Student: The target is ribosome-binding factor A: MANYRGGRINEEVRREISVIIRDEIKDPRMTAMVSITAVKVTKDLRYAKVFVSIFGKNEDEKNETFAALKSASGYIRKEIGQRINLRNTPQILFELDDSISYSMKIEELIEKAKEK

The starting minibinder is: SLYEEIANVMGIPVDILKEAVESGNYQELVNQMRENKDKEVEEKRELFKKAGNGTEDFMEMVEEDLNKNFQRFTYNLFRIIKLLQ

The two are predicted to dock like this:
Amino acid sequence: MANYRGGRINEEVRREISVIIRDEIKDPRMTAMVSITAVKVTKDLRYAKVFVSIFGKNEDEKNETFAALKSASGYIRKEIGQRINLRNTPQILFELDDSISYSMKIEELIEKAKEK
Amino acid sequence: SLYEEIANVMGIPVDILKEAVESGNYQELVNQMRENKDKEVEEKRELFKKAGNGTEDFMEMVEEDLNKNFQRFTYNLFRIIKLLQ
Repeated sequence: MANYRGGRINEEVRREISVIIRDEIKDPRMTAMVSITAVKVTKDLRYAKVFVSIFGKNEDEKNETFAALKSASGYIRKEIGQRINLRNTPQILFELDDSISYSMKIEELIEKAKEK
Repeated sequence: SLYEEIANVMGIPVDILKEAVESGNYQELVNQMRENKDKEVEEKRELFKKAGNGTEDFMEMVEEDLNKNFQRFTYNLFRIIKLLQ
């Protein structure tokens, strides 16, 4: 099987961050459901972009949960450094991923346009 | 309205979408969005350079993400305009 370091690092980081977000962040603003949709780690291991979907009851809950994630990035970086044997521990950069919602909404609007 | 819903999802002003549909001249809108994407790439490159802590890998990743977003926009714009005309 292919043994690509880049893909394995992305998945290892994704897996560990998922556990930390689910079980280990105690910020009271963490009230919405968070799902990691992708992790992209730079080849030099200095940065990891972590794409998240957040499912809250309203936009305010989503924004507060995202703010809590960003404030926890230093803690998450520290935990990643302890759990994954990497030459460098990447700085964690969270980004919202609305791509699935966007695609579903676009398809819905296209179907509306066809009905006219 | 459907125009307003589409414009909101696509992130463009509703009057710009309406003009593109009515005129059939959506190439100018695509060109403007390409220029906006290129400008955003340059702005992020300057911010990254100013922070003094970047690698070409990171900027390549950022540019790739912005290009994919632009391609997705263009594809969906053509589909929607074709149906609305």

Tutor: The structures and binding effects are all computed rather than measured, so they may be mistaken.

Student: State whether L2Y with V62W, in binder helices 1 and 4, is favourable or unfavourable for binding.

Tutor: Unfavourable, by prediction, so the start remains the running best. Both substitutions add aromatic bulk, but neither design can be placed reliably on the target, so contacts offer no explanation.

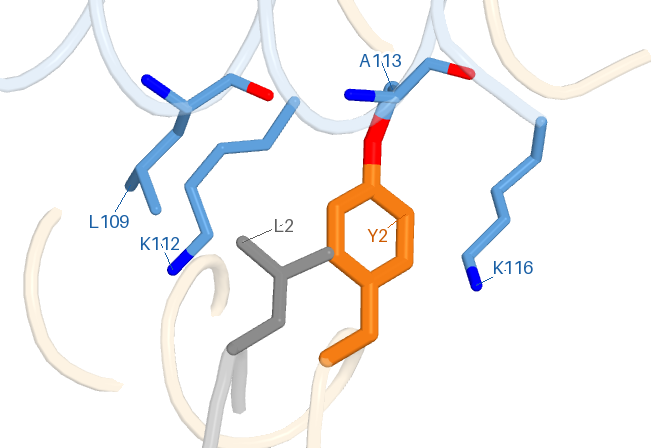
L2Y is shown near target L109, K112, A113 and K116, with the old side chain gray, the new one orange and target residues blue. These views use one predicted model apiece and draw its polar contacts as dashes; some don't hold up in repeat predictions, and the text doesn't count them.

Student: Would V9E, in helix 1, tighten or loosen the grip on the target?

Tutor: Loosen it, the prediction says. The binding geometry is still uncertain, so I can only suggest that a charge suits this position less than a hydrophobic side chain.

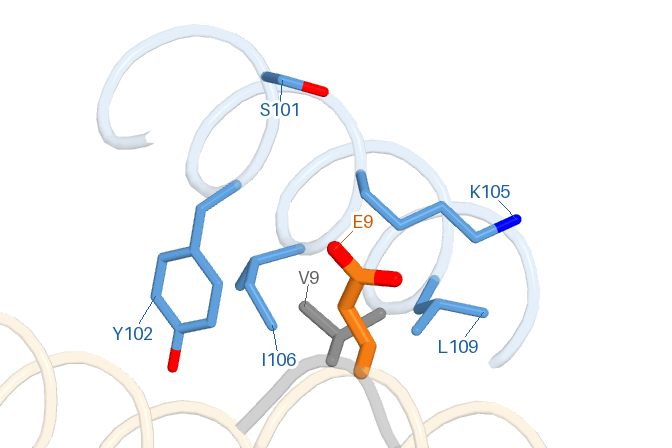
V9E is shown with target Y102, K105, I106 and L109.

Student: Does F58L, in helix 4, improve complementarity at the interface?

Tutor: Yes, predicted binding improves, and this candidate becomes the running best. The binder now settles into a defined position, with L58 against Y47, K49 and L93 on the target's strands. Leucine probably fits that patch more easily than a broad, rigid ring.

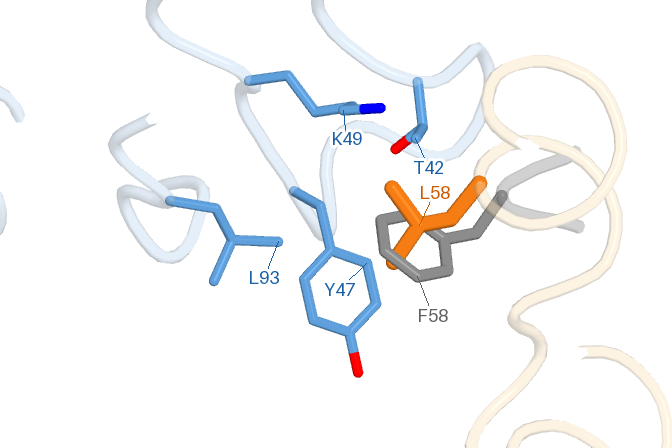
F58L is shown with target T42, Y47, K49 and L93.

Student: Is G54Y in a binder loop, with D57Q in helix 4, favourable or unfavourable?

Tutor: Unfavourable, as modelled. In the running best, G54 grazes target D44 and R46, while D57 rests on target T42 and K43 and hydrogen-bonds to the latter's backbone. The candidate has no reliable placement. Crowding at the loop or loss of that bond could be responsible.

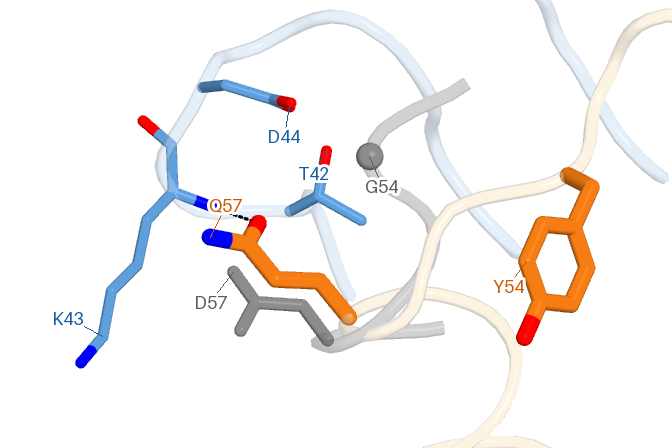
G54Y and D57Q are shown with target T42, K43 and D44.

Student: Would R72E, in helix 4, tighten or loosen the grip?

Tutor: Neither, likely; predicted binding is about the same, and the running best stays. R72 lies against target Y102, whereas glutamate finds no lasting contact. That packing seems dispensable in this particular design.

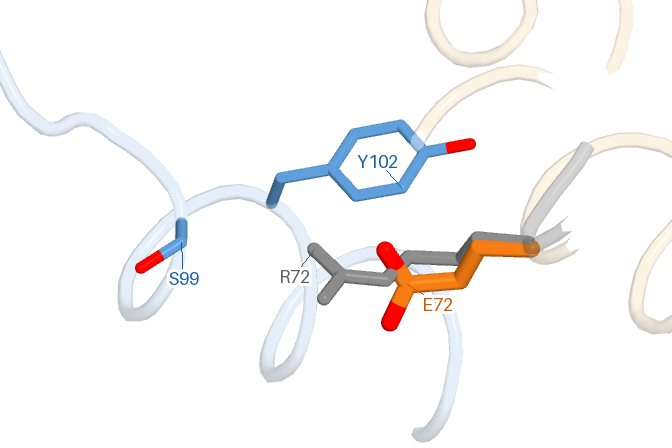
R72E is shown with target S99 and Y102.

Student: Does L58M with E60D, both in helix 4, improve complementarity?

Tutor: No, predicted binding worsens. L58 sits on target Y47, K49 and L93, E60 has no consistent partner, and with both replaced the docking becomes uncertain. Flexible methionine may fill the patch less well, but aspartate also favours helices less than glutamate, so either could matter.

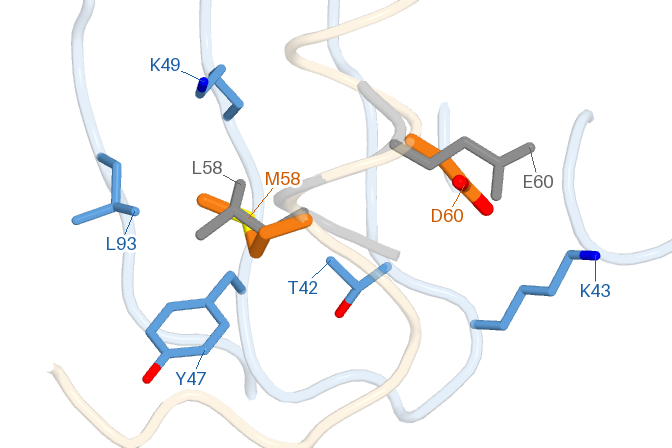
L58M and E60D are shown with target T42, K43, Y47, K49 and L93.

Student: State whether L2P is favourable or unfavourable for binding.

Tutor: Strongly unfavourable, by prediction. L2 leans on K112 and A113 in the target's helix, and the proline candidate has no dependable binding arrangement. Proline lacks leucine's reach and restricts the backbone, so it may lose that packing or disturb the start of binder helix 1.

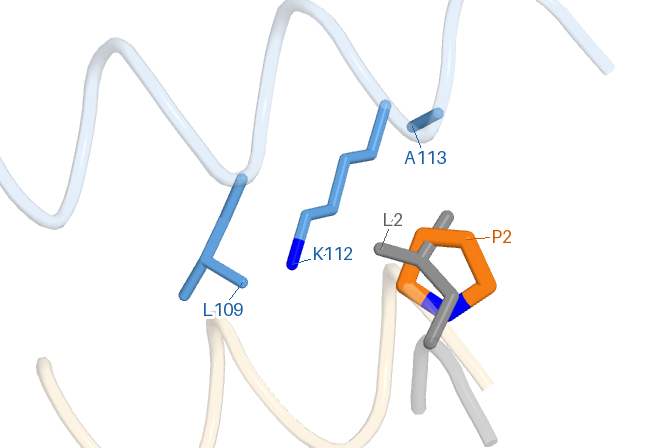
L2P is shown with target L109, K112 and A113.

Student: Would F73D, in helix 4, tighten or loosen the grip?

Tutor: Tighten it greatly, in the prediction, making this the running best. F73 has no stable target contact, but D73 touches target Y102 and hydrogen-bonds to it. A carboxylate is a good acceptor for a tyrosine hydroxyl, which may explain the gain. Elsewhere, binder D57 gains a bond to the backbone of target D44 and binder L58 reaches target T42, although binder E5 and V9 lose some packing.

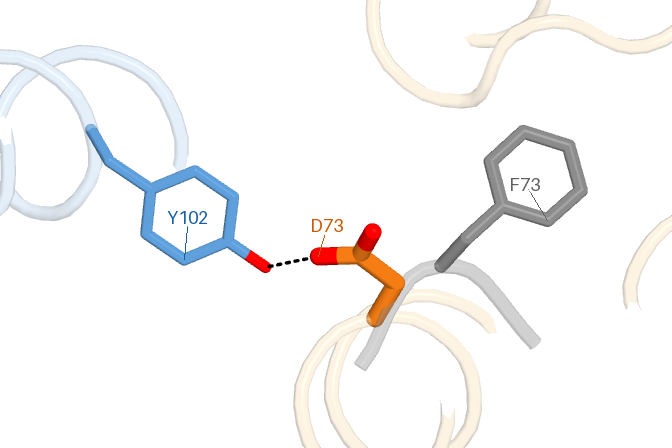
F73D is shown with target Y102.

Student: Does L58G improve complementarity at the interface?

Tutor: No, computed binding worsens sharply. Leucine contacts target T42, Y47, K49 and L93, while glycine only brushes Y47. Binder F48 picks up target L93, apparently too little compensation. Removing the side chain probably leaves a gap and may also loosen the helix.

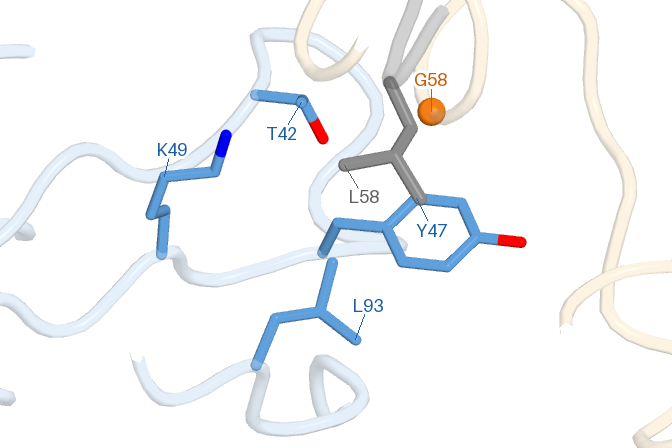
L58G is shown with target T42, Y47, K49 and L93.

Student: Is M61Y, a turn further along helix 4, favourable or unfavourable?

Tutor: Very unfavourable, as modelled. Methionine spans target K40, T42 and K49, but tyrosine keeps only K40. Binder L58 also loses target Y47, and binder D57 its bond to target D44. Despite new contacts elsewhere, the stiff ring seems to unseat this stretch from the strands.

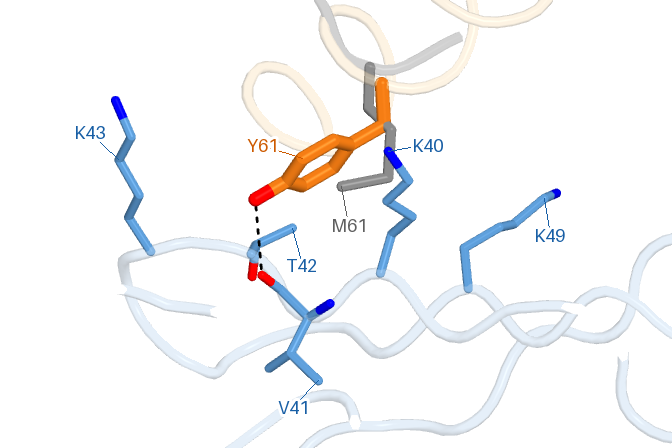
M61Y is shown with target K40, T42 and K49.

Student: Would D57A with D73K tighten or loosen the grip?

Tutor: It is expected to loosen it. A57 still touches target D44, and K73 target Y102, but the hydrogen bonds to both are gone, as is position 57's packing on target T42. Removing a negative charge beside D44 apparently does not make up for this, though the two substitutions' effects cannot be separated.

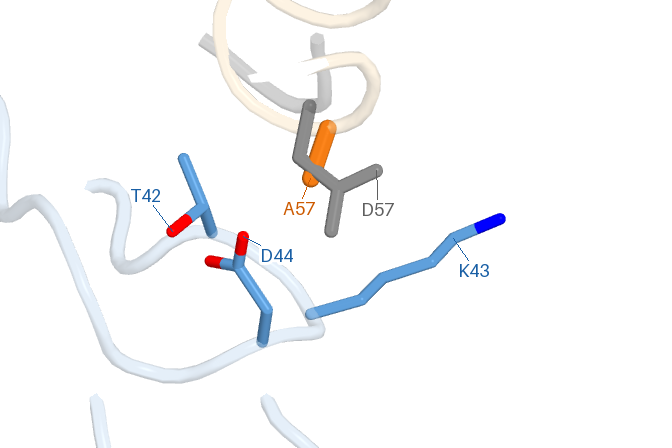
D57A is shown with target T42, K43 and D44.

Student: Does I6Y, in helix 1, together with D73A improve complementarity?

Tutor: No, predicted binding is much worse. I6 packs against target L109 and D73 bonds to target Y102, whereas the candidate cannot be positioned with confidence. Tyrosine may crowd the first site, and alanine cannot supply the bond at the second; either or both may count.

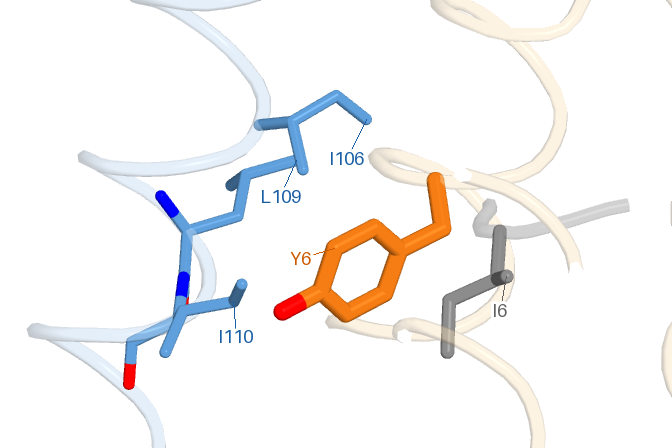
I6Y is shown with target I106, L109 and I110.

Student: State whether L58I with R72F is favourable or unfavourable.

Tutor: Markedly unfavourable, by prediction. I58 retains target T42, Y47 and L93 but loses K49, while F72 contacts target Y102 as arginine does. Binder T55 loses target Y47, and binder D57 its bond to target D44. Isoleucine's branching near the backbone might shift this region, but R72F could contribute too.

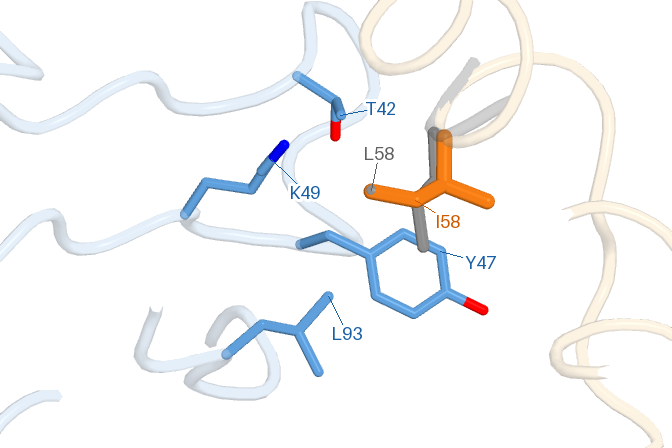
L58I is shown with target T42, Y47, K49 and L93.

Student: Would R72K tighten or loosen the grip?

Tutor: Loosen it considerably, as modelled. Lysine keeps the charge but loses contact with target Y102, and binder N76 loses its hydrogen bond to that tyrosine. R72E looks neutral alongside F73, so arginine may matter mainly once D73 is present and the group around Y102 is in place.

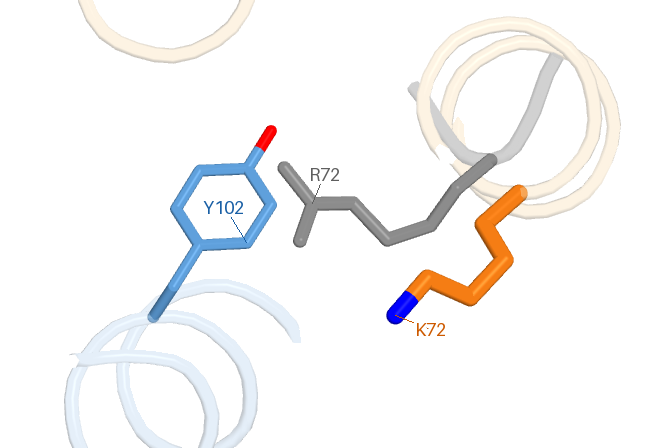
R72K is shown with target Y102.

Student: Does V9F with L83F, near the end of helix 4, improve complementarity?

Tutor: Yes, predicted binding improves, and both enter the running best. V9 touches target K105 and L109, and F9 adds Y102 and I106. F83 keeps leucine's partners, target I110, A113 and K114. Binder E5 and R79 also gain packing on target L109 and I110, respectively. The larger rings plausibly cover this hydrophobic helix face more fully, though neither can be credited alone.

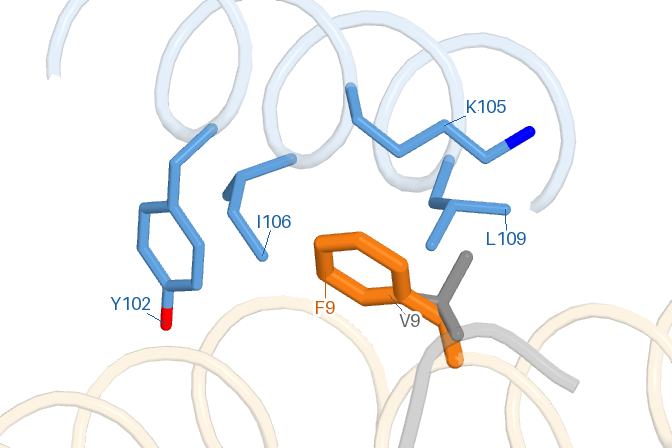
V9F is shown with target Y102, K105, I106 and L109.

Student: Is M10F, in helix 1, favourable or unfavourable?

Tutor: Neither; it looks neutral in the prediction, so M10 stays. Methionine skims target Y102 and I106, while phenylalanine rests more fully on I106. The contacts do not explain why that brings no gain.

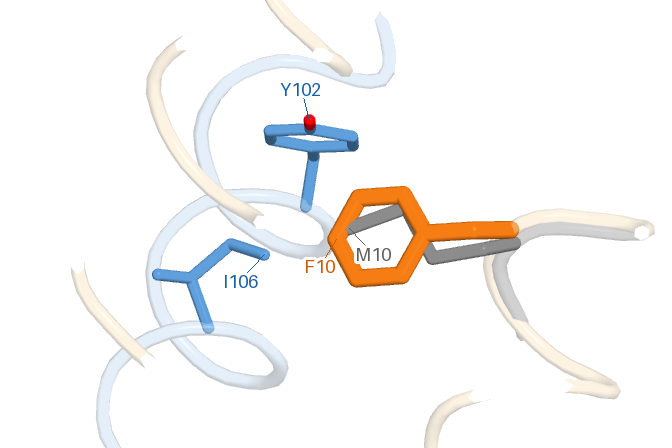
M10F is shown with target Y102 and I106.

Student: Would F9V with R72P tighten or loosen the grip?

Tutor: Loosen it greatly, by prediction. F9 covers target Y102, K105, I106 and L109, and R72 also meets Y102, but the candidate has no trustworthy placement. Valine is tolerated in earlier designs, so I suspect proline disrupts helix 4, although losing the ring may add to the cost.

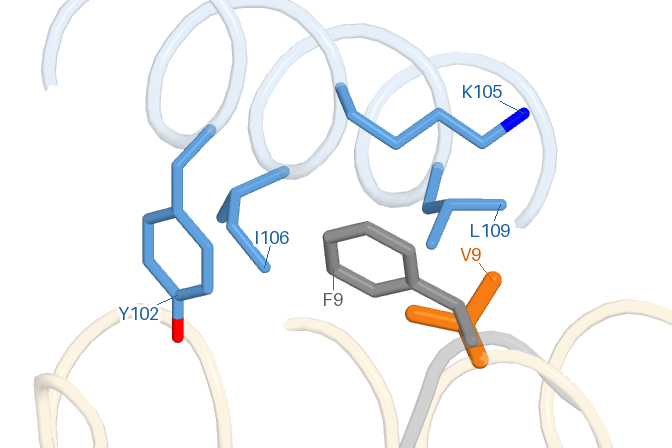
F9V is shown with target Y102, K105, I106 and L109, with the candidate laid onto the earlier design's pose.

Student: Which design comes out best overall?

Tutor: The one carrying V9F, F58L, F73D and L83F: SLYEEIANFMGIPVDILKEAVESGNYQELVNQMRENKDKEVEEKRELFKKAGNGTEDLMEMVEEDLNKNFQRDTYNLFRIIKFLQ

It is predicted to bind far better than the start, with a confidently modelled interface.

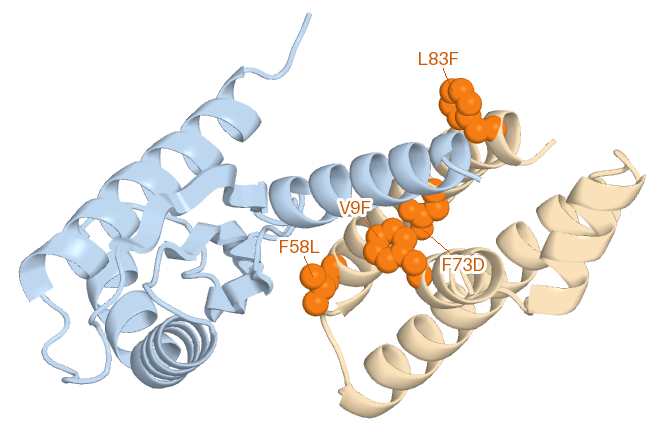
The whole final complex is shown with the target pale blue, the binder pale orange and side chains that differ from the start as orange spheres.

Student: What does this target want from a binder?

Tutor: The predictions favour covering two surfaces. On the target's strands and adjoining loop, they favour leucine at binder position 58 and flexible methionine at 61, with D57 bonding to the target backbone. Acidic residues border this patch: binder E60 pairs with target K43, and binder D65 with target K40 and K49.

Along the target's helix, from Y102 to K114, they favour hydrophobic packing from binder L2, I6, F9, I80, F83 and L84, flanked by salt bridges from binder E5 and R79. Target Y102 also takes polar partners, with hydrogen bonds from binder D73 and N76 and the binder's R72 lying alongside.

On the binder, they argue against glycine or phenylalanine at 58, tyrosine at 61, glutamate at 9, proline in the contacting helices, and lysine at 72 once D73 is present. Shape and hydrogen-bond geometry appear to matter enough that keeping the same charge or adding a contact does not ensure good predicted binding.